User: Which surface does this nanobody cover on Cas2, the CRISPR-associated endonuclease of Vibrio alfacsensis?

Target: MLVLACFDIEDDKTRRQVGHLLGGYGDRVQRSVFEVLFKNPQECKKVFDDLMNIIDDGDDLRFYPLCKRCADKAVGSIENPGDLNRPLVI

Starting nanobody: QVQLQESGGGLVQAGGSLRLSCAASGSDFIFKRMGWYRQAPGKLRELVAAITGNGKTEYADSVKGRFTISRDNAKNTVYLQMNSLKAEDTAVYYCNAIYKSGYDEYDYWGQGTQVTVSS

The predicted pose of the binder on its target:
């Protein structure tokens, strides 16, 4: 299950904590954007809930699930956006 | 099943120190809040210290400057360092953890550990 995880977090310590957790599931592709791979929707929900328990009320966290068809059409100035070089479970 | 296991309680002389630990098992949740409550005989349970998922702390006035709460996310464990212990700190200390999922809150409690401060 490929997900684009985006965040806007004011506190530096909290932002690093979120980035470190997401780094266990995928790669940082921009300062506050990760491309992550979850095994199933239950893992996605659990990780989202854990991150919601870390951030403050004014912080913004978003998960955008990407289907394989949509991910295969991704474009960017950097080579192969949305390609994790691993089997995807969607 | 989420279970909270306290340890580190016991008998200590006034002015001494103890370190309480509480390990969460049965999940790898990141709790919104973990903390310590205490209850002395004939008294109401009271907050001692709490720590949030991003490390913000709260202390009861009676323990400020003497007690320090900390959290180890890798071990899913919260600690209470208790220094300069007084007789009035004698109580059963309970670990508490709150997990939030959407609009639902799940409240977990340990069985408690006895702390006794002697003169």
């Amino acid at each position: 299950m490929l997900v684009l995880a985006c965040f806007d977090i004011e506190d530096d310590k909290t932002r690093r904590q979120v980035g470190h957790l997401l780094g266990g599931y995928g790669d940082r592709v921009q300062r506050s954007v990760f491309e992550v791979l979850f095994k199933n929707p239950q893992e996605c929900k659990k990780v989202f809930d854990d991150l919601m328990n870390i951030i403050d009320d004014g912080d913004d966290l978003r998960f955008y699930p990407l289907c394989k068809r949509c991910a295969d059409k991704a474009v960017g100035s950097i080579e192969n956006p949305g390609d994790l070089n691993r089997p995807l479970v969607i | 099943q989420v279970q909270l296991q306290e340890s580190g309680g016991g008998l200590v002389q006034a002015g001494g120190s103890l370190r309480l630990s509480c390990a969460a098992s049965g999940s790898d949740f990141i709790f919104k809040r973990m903390g310590w409550y205490r209850q002395a005989p004939g008294k109401l349970r009271e907050l001692v210290a709490a720590i949030t998922g991003n490390g913000k702390t709260e202390y009861a006035d009676s323990v400020k400057g003497r007690f320090t709460i900390s959290r180890d996310n890798a071990k899913n464990t919260v600690y209470l360092q208790m220094n300069s212990l007084k007789a009035e700190d004698t109580a059963v200390y309970y670990c508490n953890a709150i997990y939030k999922s959407g609009y639902d809150e799940y409240d977990y409690w340990g069985q408690g550990t006895q702390v006794t401060v002697s003169s």

Model: It covers the target's helical stretch from Lys45 to Ile54, the following loop with Asp56, and a neighbouring helix bearing Thr14 and Gln17. Numbering is sequential along each chain, not an antibody scheme. All structures and binding effects here are computed, with no binder made or tested.

User: What does Ile30→Asn + Phe31→Thr + Gly53→Tyr do to the nanobody?

Model: The combination is predicted to be neutral, so the starting design remains the incumbent. In CDR1, Asn30 gives up isoleucine's packing and backbone hydrogen bonds around target Asp50, and position 31 stays peripheral. In CDR2, Tyr53 trades a backbone bond to target Gln17 for packing against target Ile54. Binder Lys32 gains a salt bridge while binder Asp28 loses one, so gains and losses may cancel.

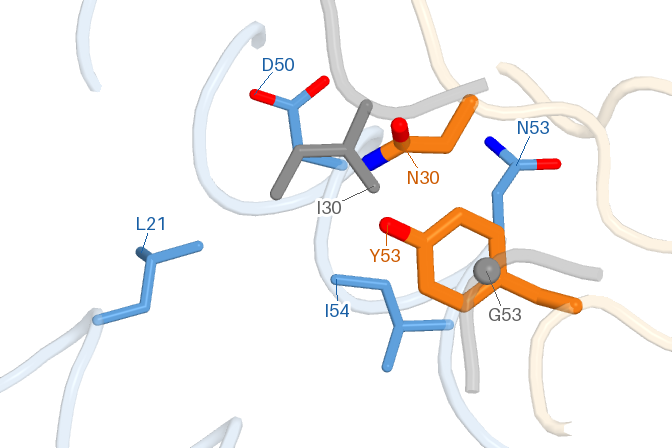
Ile30→Asn and Gly53→Tyr near target Asp50, Asn53 and Ile54, with old side chains gray, new ones orange and target residues blue. Dashes in these pictures mark polar contacts in a single prediction; the description keeps to bonds found in a majority of the models.

User: And Lys56→Arg?

Model: Predicted affinity is higher, and this becomes the incumbent. Either side chain at this CDR2 position forms a salt bridge with target Asp56. Arginine's broad guanidinium group may simply pair better with the carboxylate.

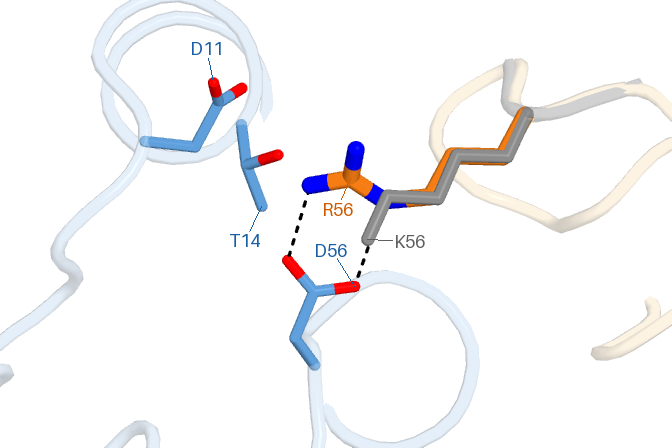
Lys56→Arg beside target Asp11, Thr14 and Asp56.

User: What about Phe29→Met + Gly53→Gln + Tyr99→Asn?

Model: The modelled interaction gets much weaker, and the changes are dropped. Phe29 only grazed the target, but Gly53 bonded to target Gln17, and Tyr99 in CDR3 engaged target Asp50 and Asn53. The variant has no reliable placement, so no single change can be blamed.

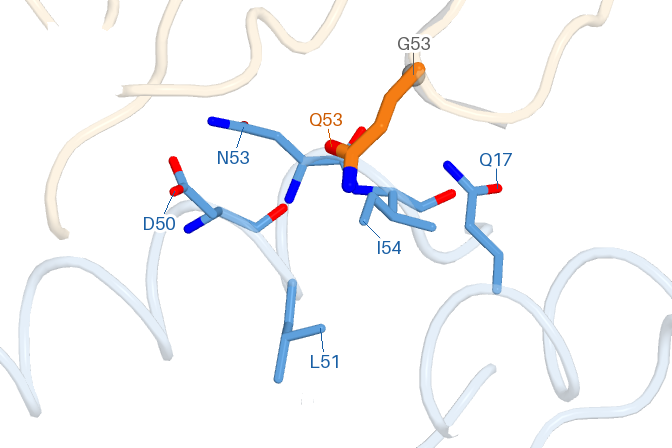
Gly53→Gln laid onto the incumbent's pose, near target Gln17, Asp50 and Ile54.

User: How does Phe31→Tyr + Gly55→Asp + Asp104→Thr fare?

Model: It is predicted to improve binding, and all three changes carry forward. Asp55 in CDR2 makes a salt bridge with target Lys13 where glycine had no steady contact, and binder Lys32 gains a hydrogen bond to the backbone of target Ile55. Tyr31 stays marginal, and position 104 in CDR3 still has no lasting contact. Credit cannot be divided among them.

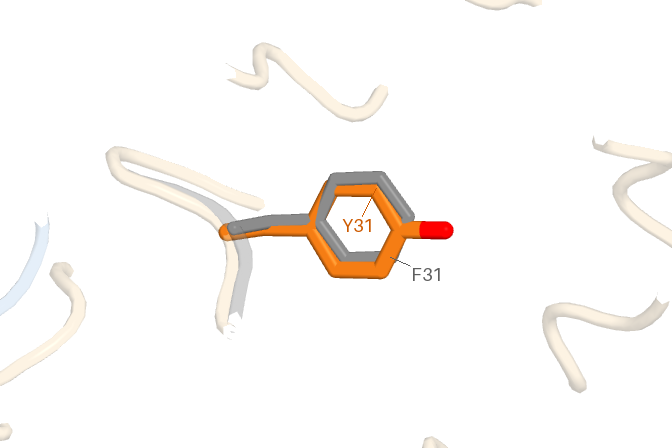
Phe31→Tyr, with no target residue close enough to draw.

User: What happens with Ser101→Asn?

Model: Predicted affinity is far lower, so serine stays. Its hydroxyl in CDR3 bonded to target Lys45 and Asp49, whereas asparagine keeps only Lys45. Binder Ile30 and Tyr99 also lose their bonds to target Asp50, suggesting that the larger group disturbs the fit along this helix.

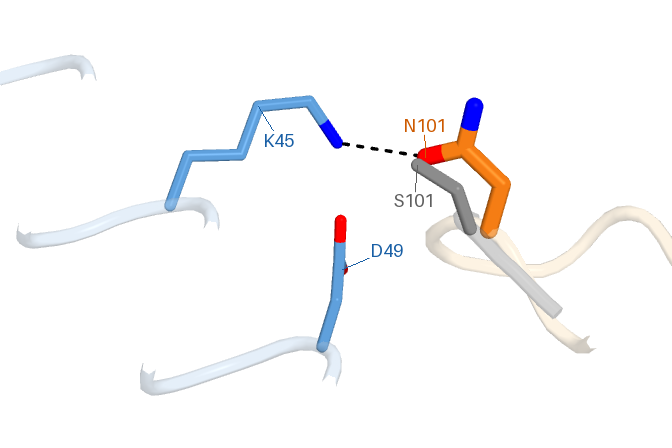
Ser101→Asn beside target Lys45 and Asp49.

User: And Asp28→Asn?

Model: This is predicted to be neutral and is not kept. The CDR1 residue loses its salt bridge with target Lys46 but retains the backbone hydrogen bond. Binder Phe29 now packs against that lysine, perhaps compensating.

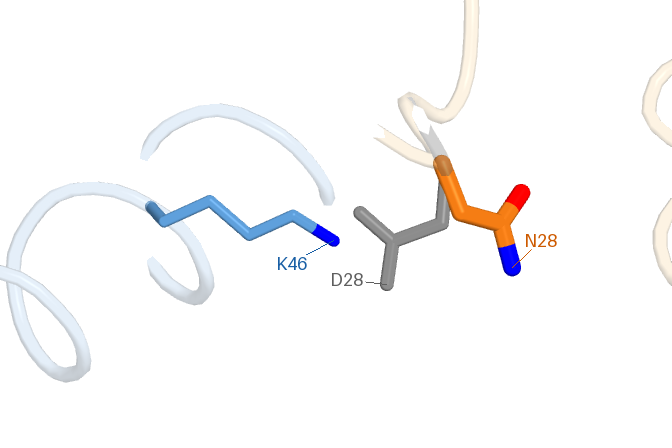
Asp28→Asn beside target Lys46.

User: What does Lys32→Arg + Gly53→Lys + Arg56→Tyr give?

Model: A much weaker modelled interaction, so the incumbent stands. Lys32 in CDR1 lay against target Asn53 and bonded to target Ile55, while Arg56 paired with target Asp56. Tyrosine cannot supply that charge, and lysine may crowd position 53, but no trustworthy pose emerges to test either idea.

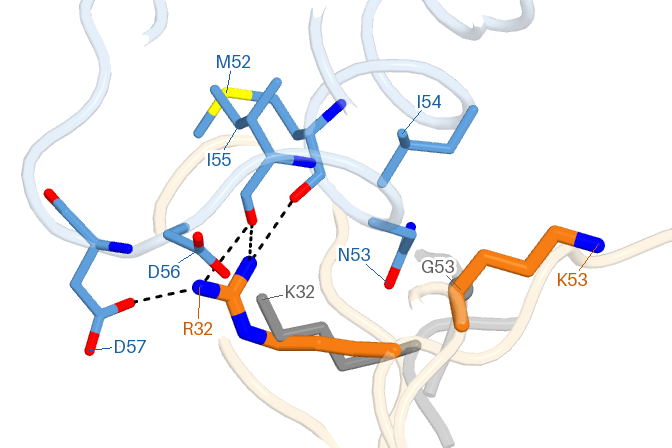
Lys32→Arg and Gly53→Lys near target Asn53, Ile55 and Asp56.

User: What about Ile30→Leu?

Model: It is predicted to impair binding and is discarded. Leucine still packs against target Asp50 and Ile54, but the backbone bonds to target Asp50 and Asn53 disappear, as does binder Lys32's bond to target Ile55. Isoleucine's particular shape probably positions CDR1 for them.

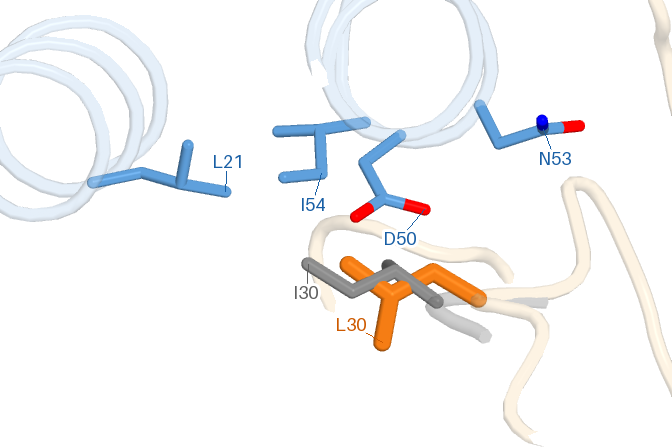
Ile30→Leu among target Leu21, Asp50, Asn53 and Ile54.

User: And Tyr99→Arg?

Model: The modelled interaction gets stronger, giving a new incumbent. Tyrosine bonded to target Asp50 and rested on target Asn53; arginine instead forms a salt bridge with target Asp49. A long, positive side chain appears to suit this acidic part of the helix.

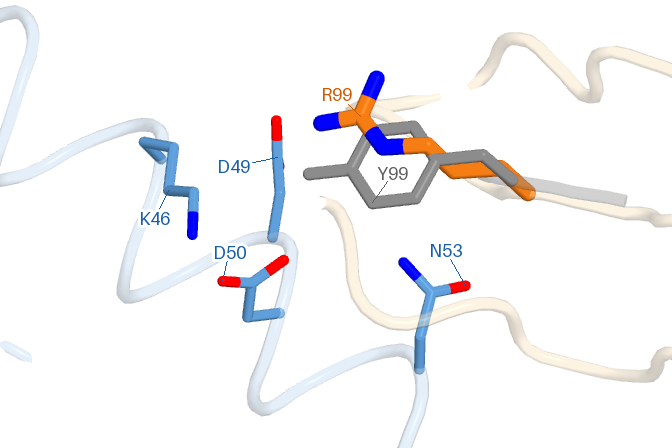
Tyr99→Arg near target Lys46, Asp49, Asp50 and Asn53.

User: How does Phe29→Met + Gly53→Asp + Asn54→Asp do?

Model: Predicted affinity is much lower, and nothing is kept. Asn54 in CDR2 hydrogen-bonded to target Thr14, Asp56 and the backbone of Ile54. Aspartate lacks its amide donor, and added negative charge at 53 and 54 could repel the target's acids. Without a dependable pose, that remains conjecture.

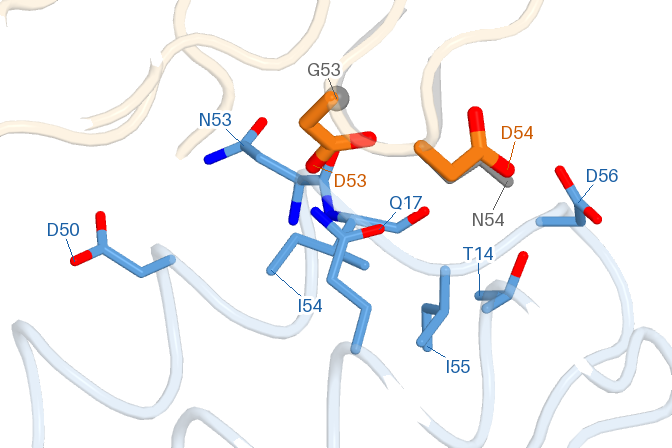
Asn54→Asp and Gly53→Asp laid onto the incumbent's pose, near target Thr14, Gln17 and Asp56.

User: What about Arg99→Asn?

Model: The change is predicted to be strongly deleterious, so arginine remains. A hydrogen bond to target Asn53 replaces the salt bridge with target Asp49, and binder Lys32 lets go of target Ile55. Asparagine seemingly offers neither arginine's charge and reach nor tyrosine's packing.

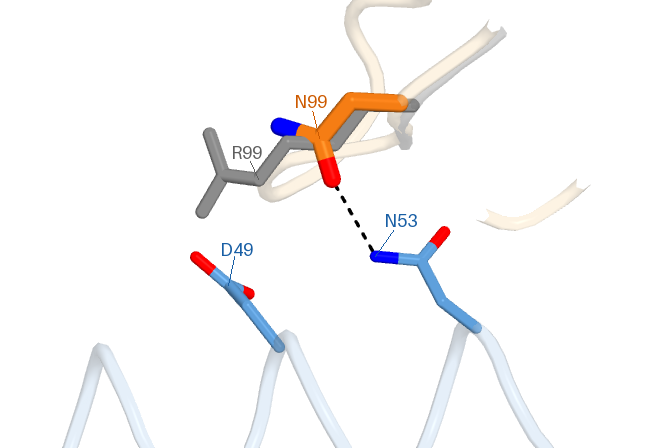
Arg99→Asn beside target Asp49 and Asn53.

User: And Ile30→Val + Gly53→Tyr + Ser101→Arg?

Model: Together they are predicted to impair binding severely and are rejected. Val30 loses the backbone bonds, and Tyr53 packs against target Gln17 and Ile54 instead of bonding to Gln17. Arg101 forfeits serine's hydrogen bonds and brings positive charge close to target Lys45, which is likely repulsive. Binder Arg99's salt bridge also goes.

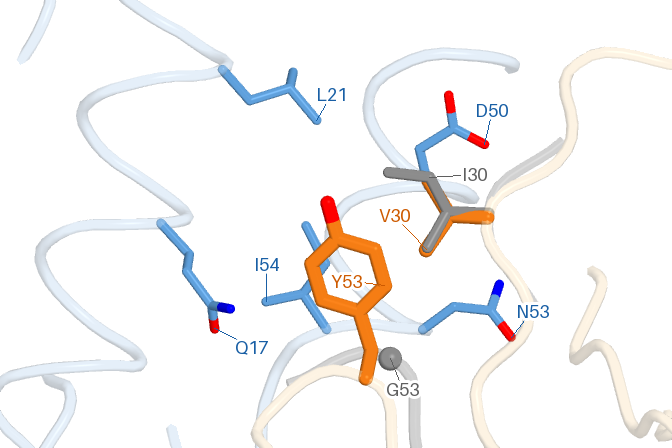
Ile30→Val and Gly53→Tyr near target Gln17, Asp50 and Ile54.

User: What does Asp107→Glu do?

Model: Predicted affinity is essentially unchanged, and the incumbent stays. Neither acid at this CDR3 position touches the target consistently.

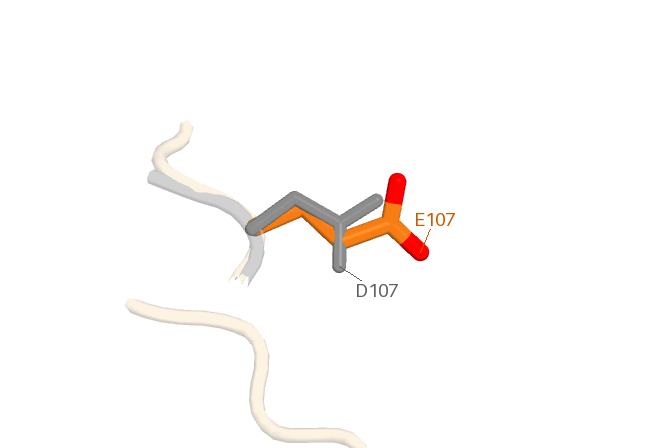
Asp107→Glu, with no target residue within drawing range.

User: What about Lys32→Met + Gly53→Asn + Asp55→Trp?

Model: The modelled interaction gets far weaker, so these are set aside. Methionine cannot make lysine's side-chain bond to target Ile55, while asparagine and tryptophan add bulk to CDR2, where Asp55 by now only brushes target Lys13. The docking is too uncertain to identify a cause.

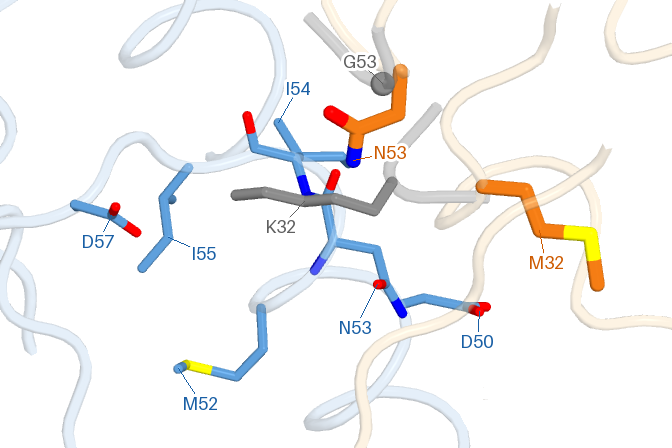
Gly53→Asn and Lys32→Met laid onto the incumbent's pose, near target Asn53, Ile54 and Ile55.

User: And Lys32→Phe?

Model: This is predicted to be highly deleterious, and lysine is retained. No convincing pose is found. A rigid ring with no hydrogen-bond donor probably fits poorly where lysine lay across target Asn53 and reached the backbone of target Ile55.

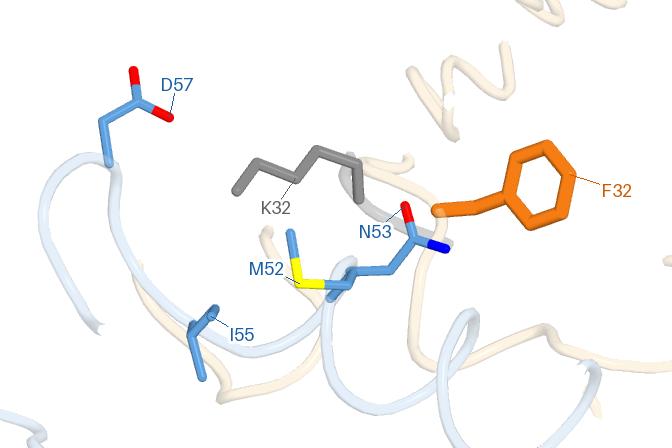
Lys32→Phe laid onto the incumbent's pose, near target Asn53, Ile55 and Asp57.

User: How does Asn54→Gln fare?

Model: Predicted affinity is far lower, so asparagine stays. Glutamine keeps the same hydrogen-bond partners but stops packing against target Thr14. Binder Lys32 loses its bond to target Ile55, while binder Gly102 gains one to target Asp49. The extra length may shift the nanobody, though these contacts hardly explain so large a drop.

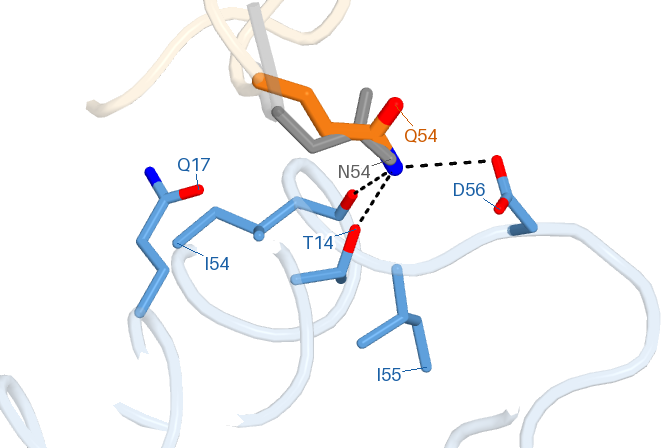
Asn54→Gln among target Thr14, Ile54 and Asp56.

User: What about Phe29→Leu + Ile30→Ser + Ser101→Tyr?

Model: The set is predicted to impair binding greatly and is not adopted. No credible complex emerges. Phe29 made little contact, but serine removes Ile30's hydrophobic bulk, and tyrosine may be too large for Ser101's place between target Lys45 and Asp49.

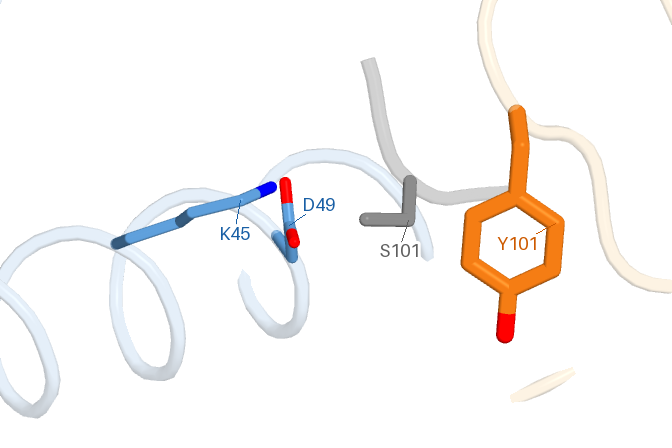
Ser101→Tyr laid onto the incumbent's pose, beside target Lys45 and Asp49.

User: And Asp55→Glu?

Model: It is predicted to be neutral, leaving the incumbent in place. The longer glutamate forms a salt bridge with target Lys13, which aspartate only skimmed, so that pairing seems to add little.

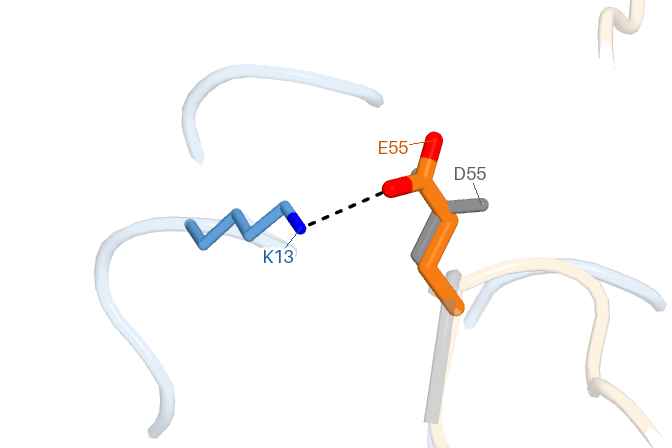
Asp55→Glu beside target Lys13.

User: Which design comes out best, and what does this target want?

Model: The best carries Phe31→Tyr + Gly55→Asp + Lys56→Arg + Tyr99→Arg + Asp104→Thr. Its predicted affinity is much higher than the starting design's, with moderate confidence in the modelled interface.

Final nanobody: QVQLQESGGGLVQAGGSLRLSCAASGSDFIYKRMGWYRQAPGKLRELVAAITGNDRTEYADSVKGRFTISRDNAKNTVYLQMNSLKAEDTAVYYCNAIRKSGYTEYDYWGQGTQVTVSS

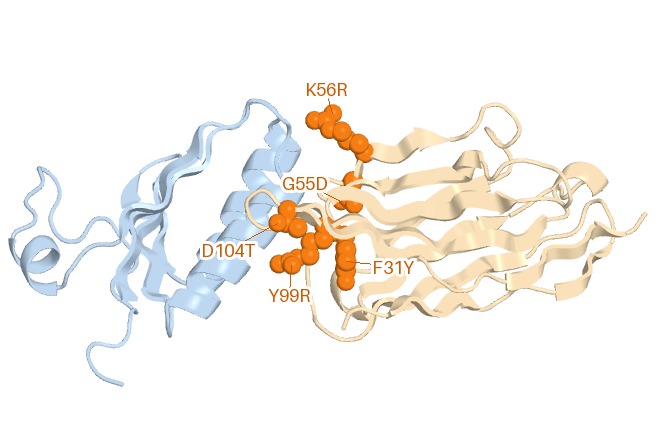
The whole final complex, target pale blue and binder pale orange, with changed side chains as orange spheres.

The predictions favor arginine at binder positions 56 and 99, facing target Asp56 and Asp49. They also favor exact fits: Ile30 against target Asp50 and Ile54, slender Lys32 reaching the target's Ile55 backbone, short Asn54 between target Thr14 and Asp56, and small, polar Ser101 bridging target Lys45 and Asp49. Binder positions 28, 55 and 107 tolerate conservative changes.

They argue against even close substitutes at binder positions 30 and 54, a ring at 32, asparagine at 99 and larger side chains at 101. Glycine remains the cautious choice at 53: no variant replacing it comes out ahead, although it is never changed alone.